Scientist: The target is the fungal protein YALI0D17086p: MEDQKKFEQLSGEFEVVQQSMQKHIESRQKLEAQLQENLIVEDEFKSVKDNAKVYKLTGPVLVPQSIDEAKSNVEKRLEFIRGQISTVEEEVASLQKQAEDKRDQLLALRAKLQAPPS

The starting minibinder is: MSLGEELEEFIKEALGDELEELKKEAGDGRATITVFLKDGSTVPLKIILYISIDPSLPATFDLYVIVESEEVFERYQKFLNKVVKFLNEFVKNQ

Predicted structure:
């Protein structure tokens, strides 16, 4: 395979990896924002007084709910979001490794193409 | 208009003169509305509404209502039903 054609192919592949990584980074940013908003909700439930009554909308009806159950529901949502963030972070790390490998190959090919036999 | 802003305007209209004060804290997909009501006592009655849009489900929200007692919940149940109806219409129009 001609080194110039290989350089062009690898450059295209590098660009695809970079685009995929950017999409995952944007997804992580949205998930992190959702996490912060739900952490605020969790903190608000911690300040609820002992004698307060909590009602949760279930279908069309507000149903009595214990404060412990309400806290548990928010905790489950936080765990879900954290799991999604962890998955995206693993995907970004994998894509970063791929980008680094392709960058190193591109640098080596550029050096080879710029140093003709003379 | 944001969820927090539309809900605030709706509550002001629904309660009218009964509303002593309203405090709002809102973020992306979340609102906390604290409603203070005139009841003739030295300390106003308080109703807290926590609203959170569920990002994993389309047109879905969580609503928690926190009141000082079951009596307050029953007294304002018509108001709370109006809030539920408003929120259902809000998410359908997104």
């Amino acid at each position: 395979m001609e080194d110039q054609k290989k350089f062009e192919q690898l450059s295209g592949e590098f660009e695809v990896v970079q685009q995929s990584m950017q999409k995952h980074i944007e997804s992580r940013q949205k998930l992190e924002a959702q996490l912060q908003e739900n952490l605020i909700v969790e903190d608000e439930f911690k300040s609820v007084k002992d004698n307060a009554k909590v009602y949760k909308l279930t279908g069309p009806v507000l149903v009595p709910q214990s404060i412990d159950e309400a806290k548990s529901n928010v905790e489950k949502r936080l765990e879900f979001i954290r799991g999604q963030i962890s998955t995206v972070e693993e995907e970004v790390a994998s894509l970063q490794k791929q980008a680094e490998d392709k960058r190193d190959q591109l640098l080596a090919l550029r050096a080879k193409l710029q140093a003709p036999p003379s | 208009m944001s969820l927090g802003e539309e809900l605030e305007e709706f509550i002001k209209e629904a309660l009218g003169d009964e509303l002593e004060e309203l405090k709002k804290e809102a973020g992306d997909g979340r609102a906390t509305i604290t409603v203070f009501l005139k009841d003739g006592s030295t300390v106003p009655l308080k109703i807290i509404l926590y609203i959170s849009i569920d990002p994993s489900l389309p047109a879905t929200f969580d609503l928690y209502v926190i009141v000082e007692s079951e009596e307050v919940f029953e007294r304002y149940q018509k108001f709370l039903n109006k809030v539920v109806k408003f929120l259902n219409e809000f998410v359908k129009n997104q």

Colleague: All structures and binding outcomes here are computed, and none is measured.

Scientist: Binder V65 and V67 pair backbones with target Y55 and K53, and their side chains touch target L62 and Y55, respectively. What happens if I introduce V65→Y and V67→W?

Colleague: Predicted binding falls sharply, and no reliable complex emerges. The bulky rings may crowd the paired strands. The starting design remains our reference, the best so far.

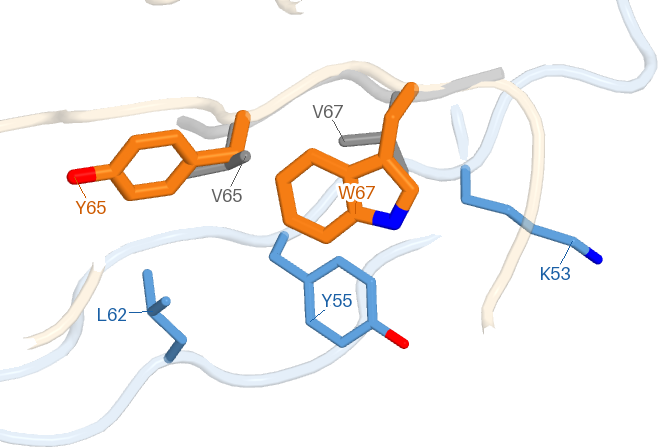
V65→Y and V67→W near target K53, Y55 and L62, with old side chains gray, new ones orange and target residues blue. Each close-up shows one of several predicted models, with close polar atoms joined by dashes; the text goes by what most predictions agree on, which may be fewer bonds.

Scientist: Binder D28 grazes target E37, while Y64 rests against target F45, K56 and A70. Would D28→L with Y64→R leave binding unaffected?

Colleague: No, predicted binding drops. R64 hydrogen-bonds to target Q65, but loses F45 and A70 and probably repels the target's positive K56.

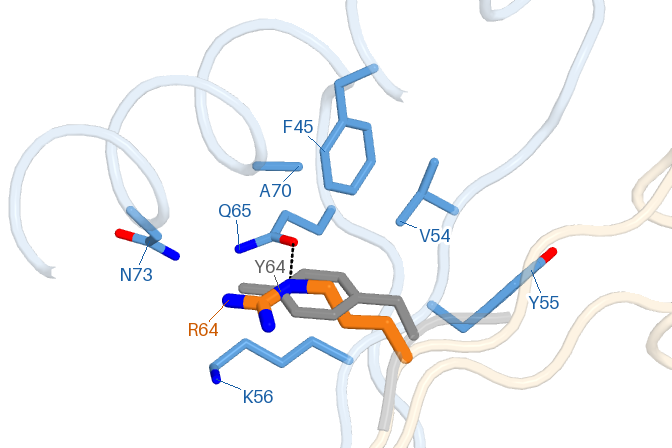
Y64→R near target F45, K56, Q65 and A70.

Scientist: In the binder's loops, G29 has no stable contact and S56 touches target F80. Do G29→N and S56→F strengthen the hold?

Colleague: Yes, predicted binding strengthens, making this the reference. Binder K46 and I48 now engage target E44, but neither new residue makes a lasting contact, so the cause is unclear.

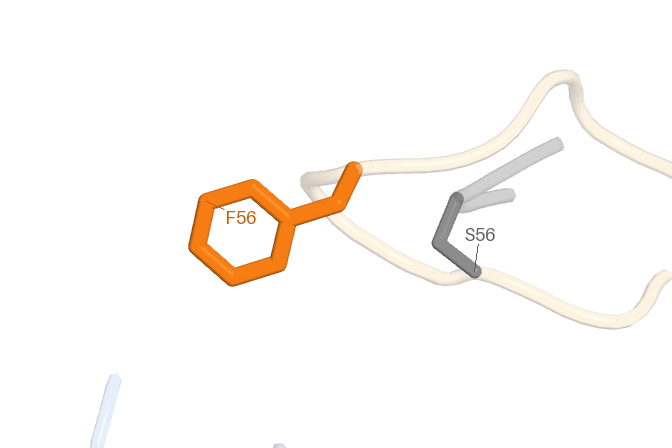
S56→F, with the old binder overlaid on the new pose and no target residue nearby.

Scientist: Binder K46 forms a salt bridge with target E44, and V65 meets target Y55 and L62. Do K46→A and V65→R improve binding?

Colleague: No, the prediction is much worse, with no convincing placement. Removing the bridge and putting a charge beside the target's hydrophobic L62 could both hurt.

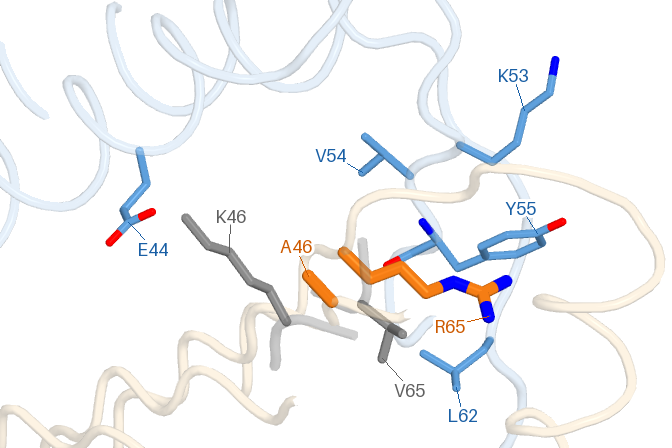
K46→A and V65→R overlaid on the earlier pose, near target E44, Y55 and L62.

Scientist: On the binder's second helix, F73 touches target Y55, and both F73 and L80 touch target L62. With F73→Y and L80→K, would binding get stronger?

Colleague: It is predicted to weaken instead. Y73 keeps only target Y55, and K80 finds no partner. Both being more polar, they probably suit the target's L62 less well.

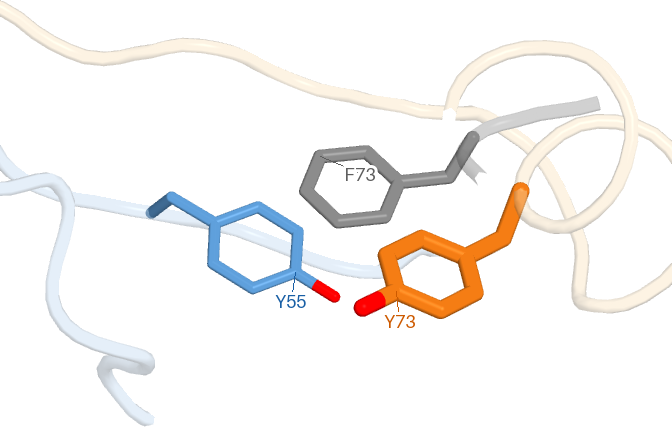
F73→Y beside target Y55, with the old binder overlaid on the new pose.

Scientist: On the binder's third strand, S52 currently lacks a stable contact and I53 grazes target Q34. Would S52→L and I53→L make the binder better?

Colleague: Probably, yes: the prediction improves, and both enter the reference. L52 settles against target V41 and R77, and L53's backbone hydrogen-bonds to that arginine. Leucine plausibly supplies nonpolar packing that serine cannot, though either replacement may contribute.

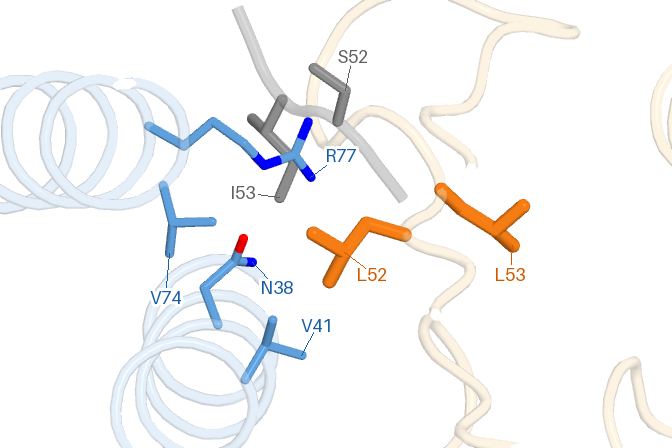
S52→L and I53→L near target V41 and R77, with the old binder overlaid on the new pose.

Scientist: Binder L52 touches target V41 and R77, and F56 now lies against target L31, F80, I81 and Q84. What happens with L52→F and F56→K?

Colleague: Modelled binding decreases. F52 keeps both partners, but K56 retains only target F80, and L53's backbone bond disappears. Lysine likely covers this largely hydrophobic patch poorly.

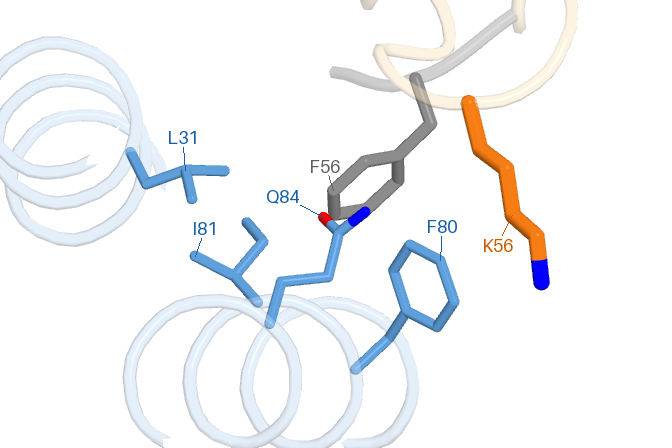
F56→K near target L31, F80, I81 and Q84.

Scientist: Binder E20, on the first strand, and K78, on the second helix, make no lasting target contact. Is binding unaffected by E20→V and K78→E?

Colleague: Yes, essentially, in the prediction. Neither new side chain engages the target, which likely explains it. The reference stays.

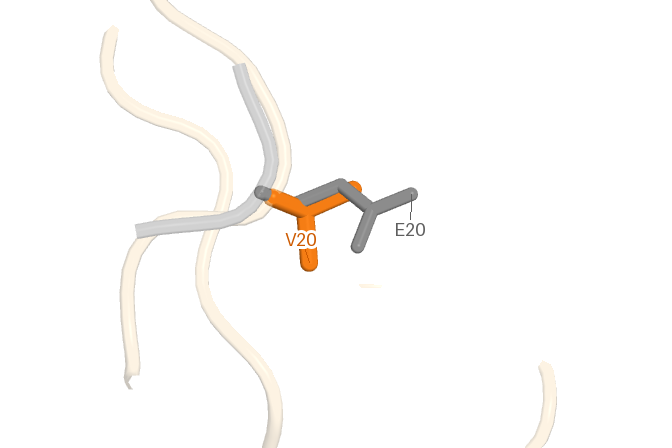
E20→V, with no target residue nearby.

Scientist: Binder loop residue P55 touches target Q34 and I81. V67 pairs with target K53 and leans on it and Y55. Do P55→L and V67→T strengthen the hold?

Colleague: Yes, predicted binding strengthens, and both join the reference. T67 keeps only the backbone pairing and L55 has no stable contact, but L52 gains target N38 and L53's backbone switches to target Q34. Removing proline may let the loop resettle, though its effect isn't isolated.

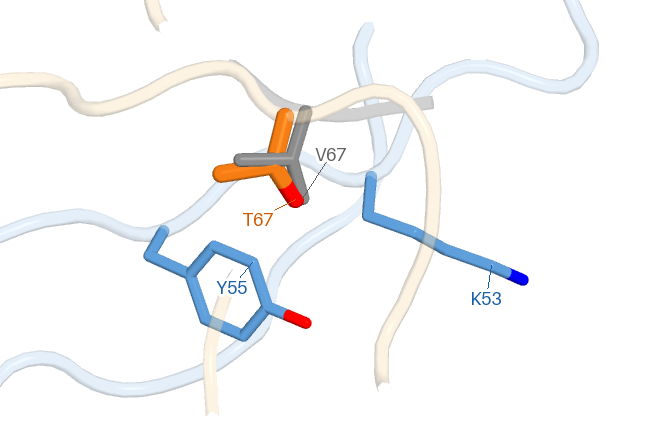
V67→T beside target K53 and Y55.

Scientist: Binder L52 sits against target N38, V41 and R77, while D54 hydrogen-bonds to target Q34 and bridges to R77. Do L52→Y and D54→S improve binding?

Colleague: No, computed binding is far worse. Y52 keeps only target V41, and S54 loses both partners. Serine cannot replace the negative charge, and tyrosine may be too large.

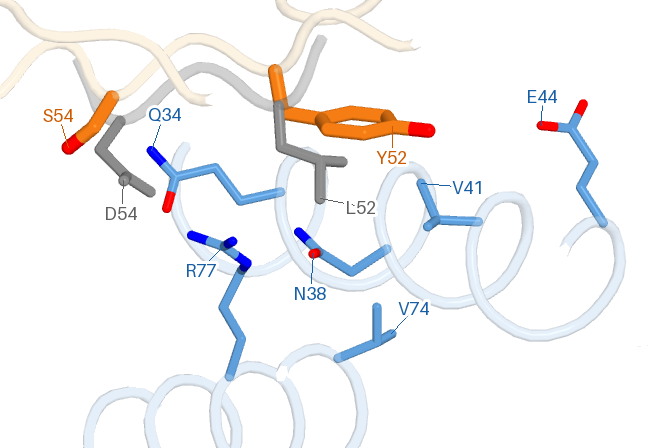
L52→Y and D54→S near target Q34, N38, V41 and R77.

Scientist: Binder G27 skims target E37, while loop residue N29 touches target Q34 and hydrogen-bonds to E37. With G27→H and N29→D, would binding get stronger?

Colleague: No, it is expected to weaken greatly. H27 reaches target E37, but D29 abandons it and bonds to target Q34. Repulsion between the two acidic side chains is a plausible cause.

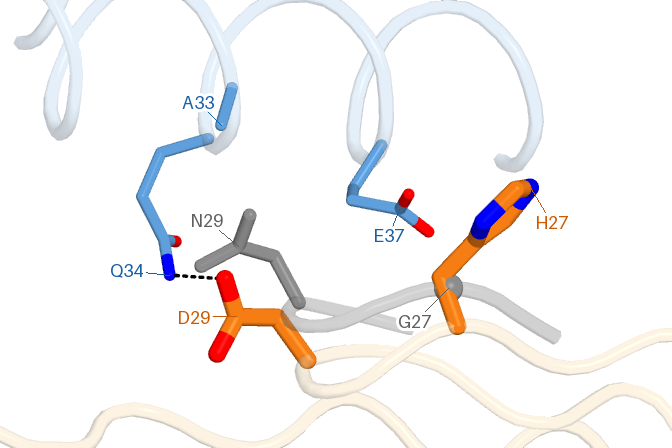
G27→H and N29→D near target Q34 and E37.

Scientist: Binder E25 sits near the like-charged target E44, and L52 meets target N38, V41 and R77. Would E25→Y and L52→E make the binder better?

Colleague: Probably not; the prediction looks far worse. Y25 touches target I40, and E52 forms a salt bridge with target R77 but loses leucine's packing. That bridge seems a poor substitute for a nonpolar fit.

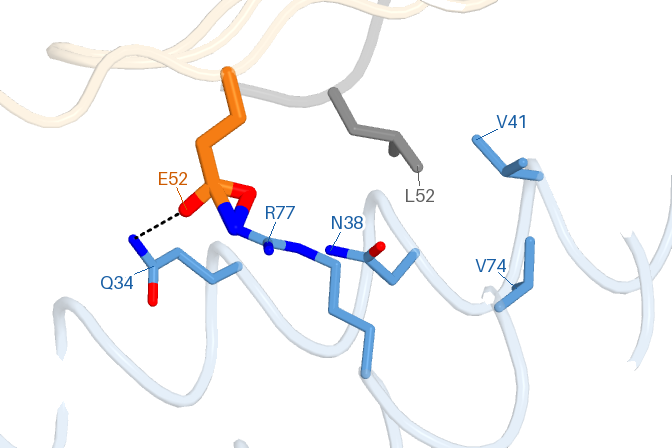
L52→E near target N38, V41 and R77.

Scientist: With binder E25 still near target E44, and F73 against target Y55 and L62, what do E25→G and F73→Y do?

Colleague: Predicted binding decreases. Y73 keeps both partners and G25 has none, so their contacts don't explain it. Glycine might loosen the first strand, or tyrosine's hydroxyl might be awkward to bury.

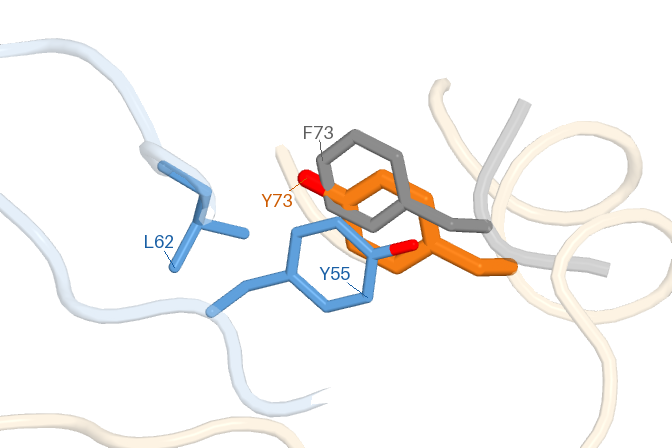
F73→Y beside target Y55 and L62.

Scientist: Binder E25 neighbors target E44, and Y64 covers target F45, K56 and A70. Is it true that E25→R and Y64→W would leave binding unchanged?

Colleague: No, modelled binding drops steeply. R25 finds no partner. W64 adds target V54, Q65 and V74, but binder D28 and N29 lose backbone bonds to target E37. The larger ring may shift the binder at that loop's expense.

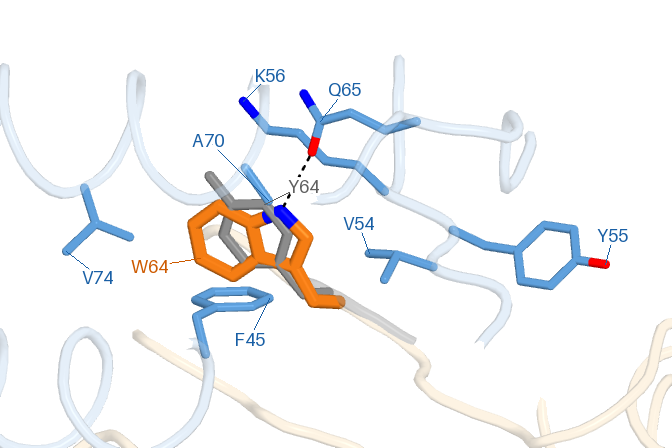
Y64→W near target F45, V54, K56, Q65 and V74.

Scientist: Binder N29 holds target Q34 and E37, while D62, on the fourth strand, bridges to target K56 and R77. Do N29→K and D62→M tighten the grip?

Colleague: No, predicted binding is far weaker, with no dependable arrangement. Methionine cannot form those salt bridges, and lysine may disturb the loop's hydrogen bonds.

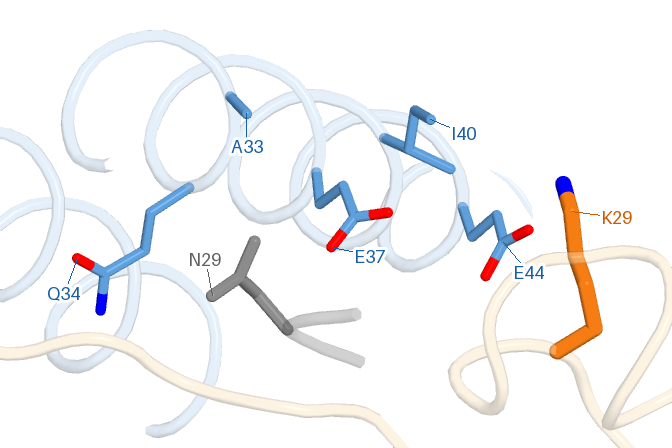
N29→K overlaid on the earlier pose, near target Q34 and E37.

Scientist: Binder F61 rests on target L57, and F73 on target Y55 and L62. Do F61→L and F73→I improve binding?

Colleague: No, the prediction worsens. L61 scarcely reaches target L57, and I73 keeps only target Y55. Both remain hydrophobic but seem too short.

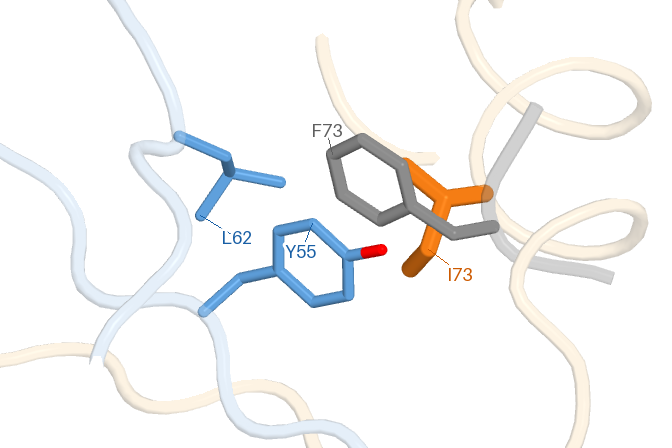
F73→I near target Y55 and L62.

Scientist: Binder L52 contacts target N38, V41 and R77, and F73 spans target Y55 and L62. If the binder carried L52→Y and F73→V, would it bind more strongly?

Colleague: No, it is predicted to weaken markedly. Y52 hydrogen-bonds to target N38 but leaves V41, while V73 loses target L62. Lost hydrophobic contact at both sites probably outweighs the new bond.

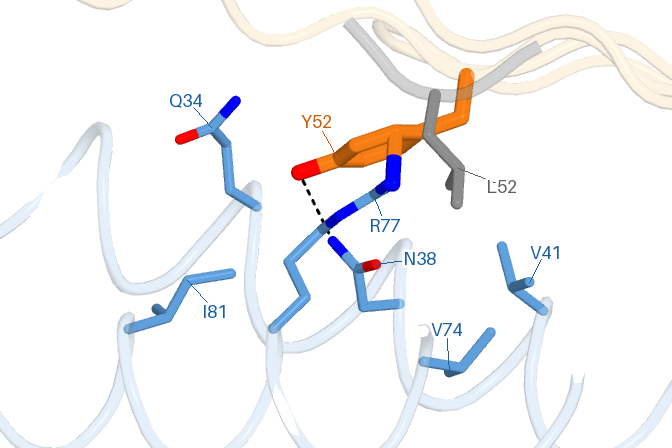
L52→Y near target N38, V41 and R77.

Scientist: Binder Y64 touches target F45, K56 and A70, and T67 pairs with target K53. Would Y64→L and T67→E make a better binder?

Colleague: Probably not; computed binding looks much worse. E67 keeps the pairing and adds a hydrogen bond to target Y55, but L64 loses target A70. Leucine may underfill tyrosine's space.

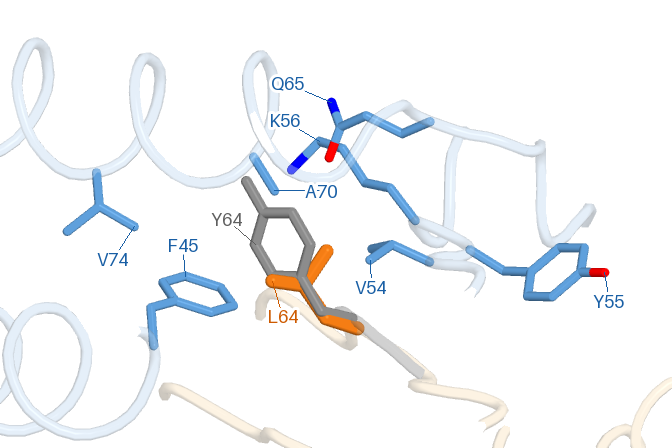
Y64→L near target F45, K56 and A70.

Scientist: Which design is best overall?

Colleague: The reference carrying G29→N, S52→L, I53→L, P55→L, S56→F and V67→T, predicted to be far better than the start: MSLGEELEEFIKEALGDELEELKKEAGDNRATITVFLKDGSTVPLKIILYILLDLFLPATFDLYVITESEEVFERYQKFLNKVVKFLNEFVKNQ

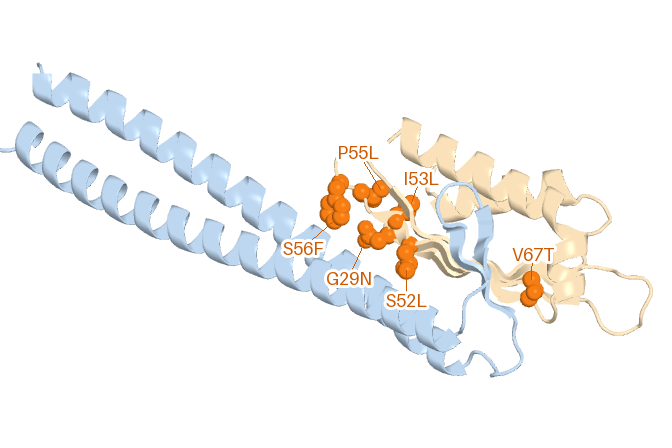
The final complex, with the target pale blue, the binder pale orange and changed side chains as orange spheres.

Scientist: What does this target want from a binder?

Colleague: The predictions favor a strand whose residues 63, 65 and 67 pair backbones with target L57, Y55 and K53, with compact side chains at binder 65 and 67. Hydrophobic binder residues F61, L63, F73, L80 and V84 cover target L57 and L62, while Y64 supplies a ring against target F45.

Along the target's helices, they favor leucine at binder 52, phenylalanine at 56, neutral hydrogen bonding at 29, and negative charges at 54 and 62 facing target R77.

Because replacements come in pairs, individual preferences are inferences. Still, the predictions argue against putting charges on hydrophobic patches, crowding the paired strand, shrinking the aromatic residues, or placing rings at binder 52.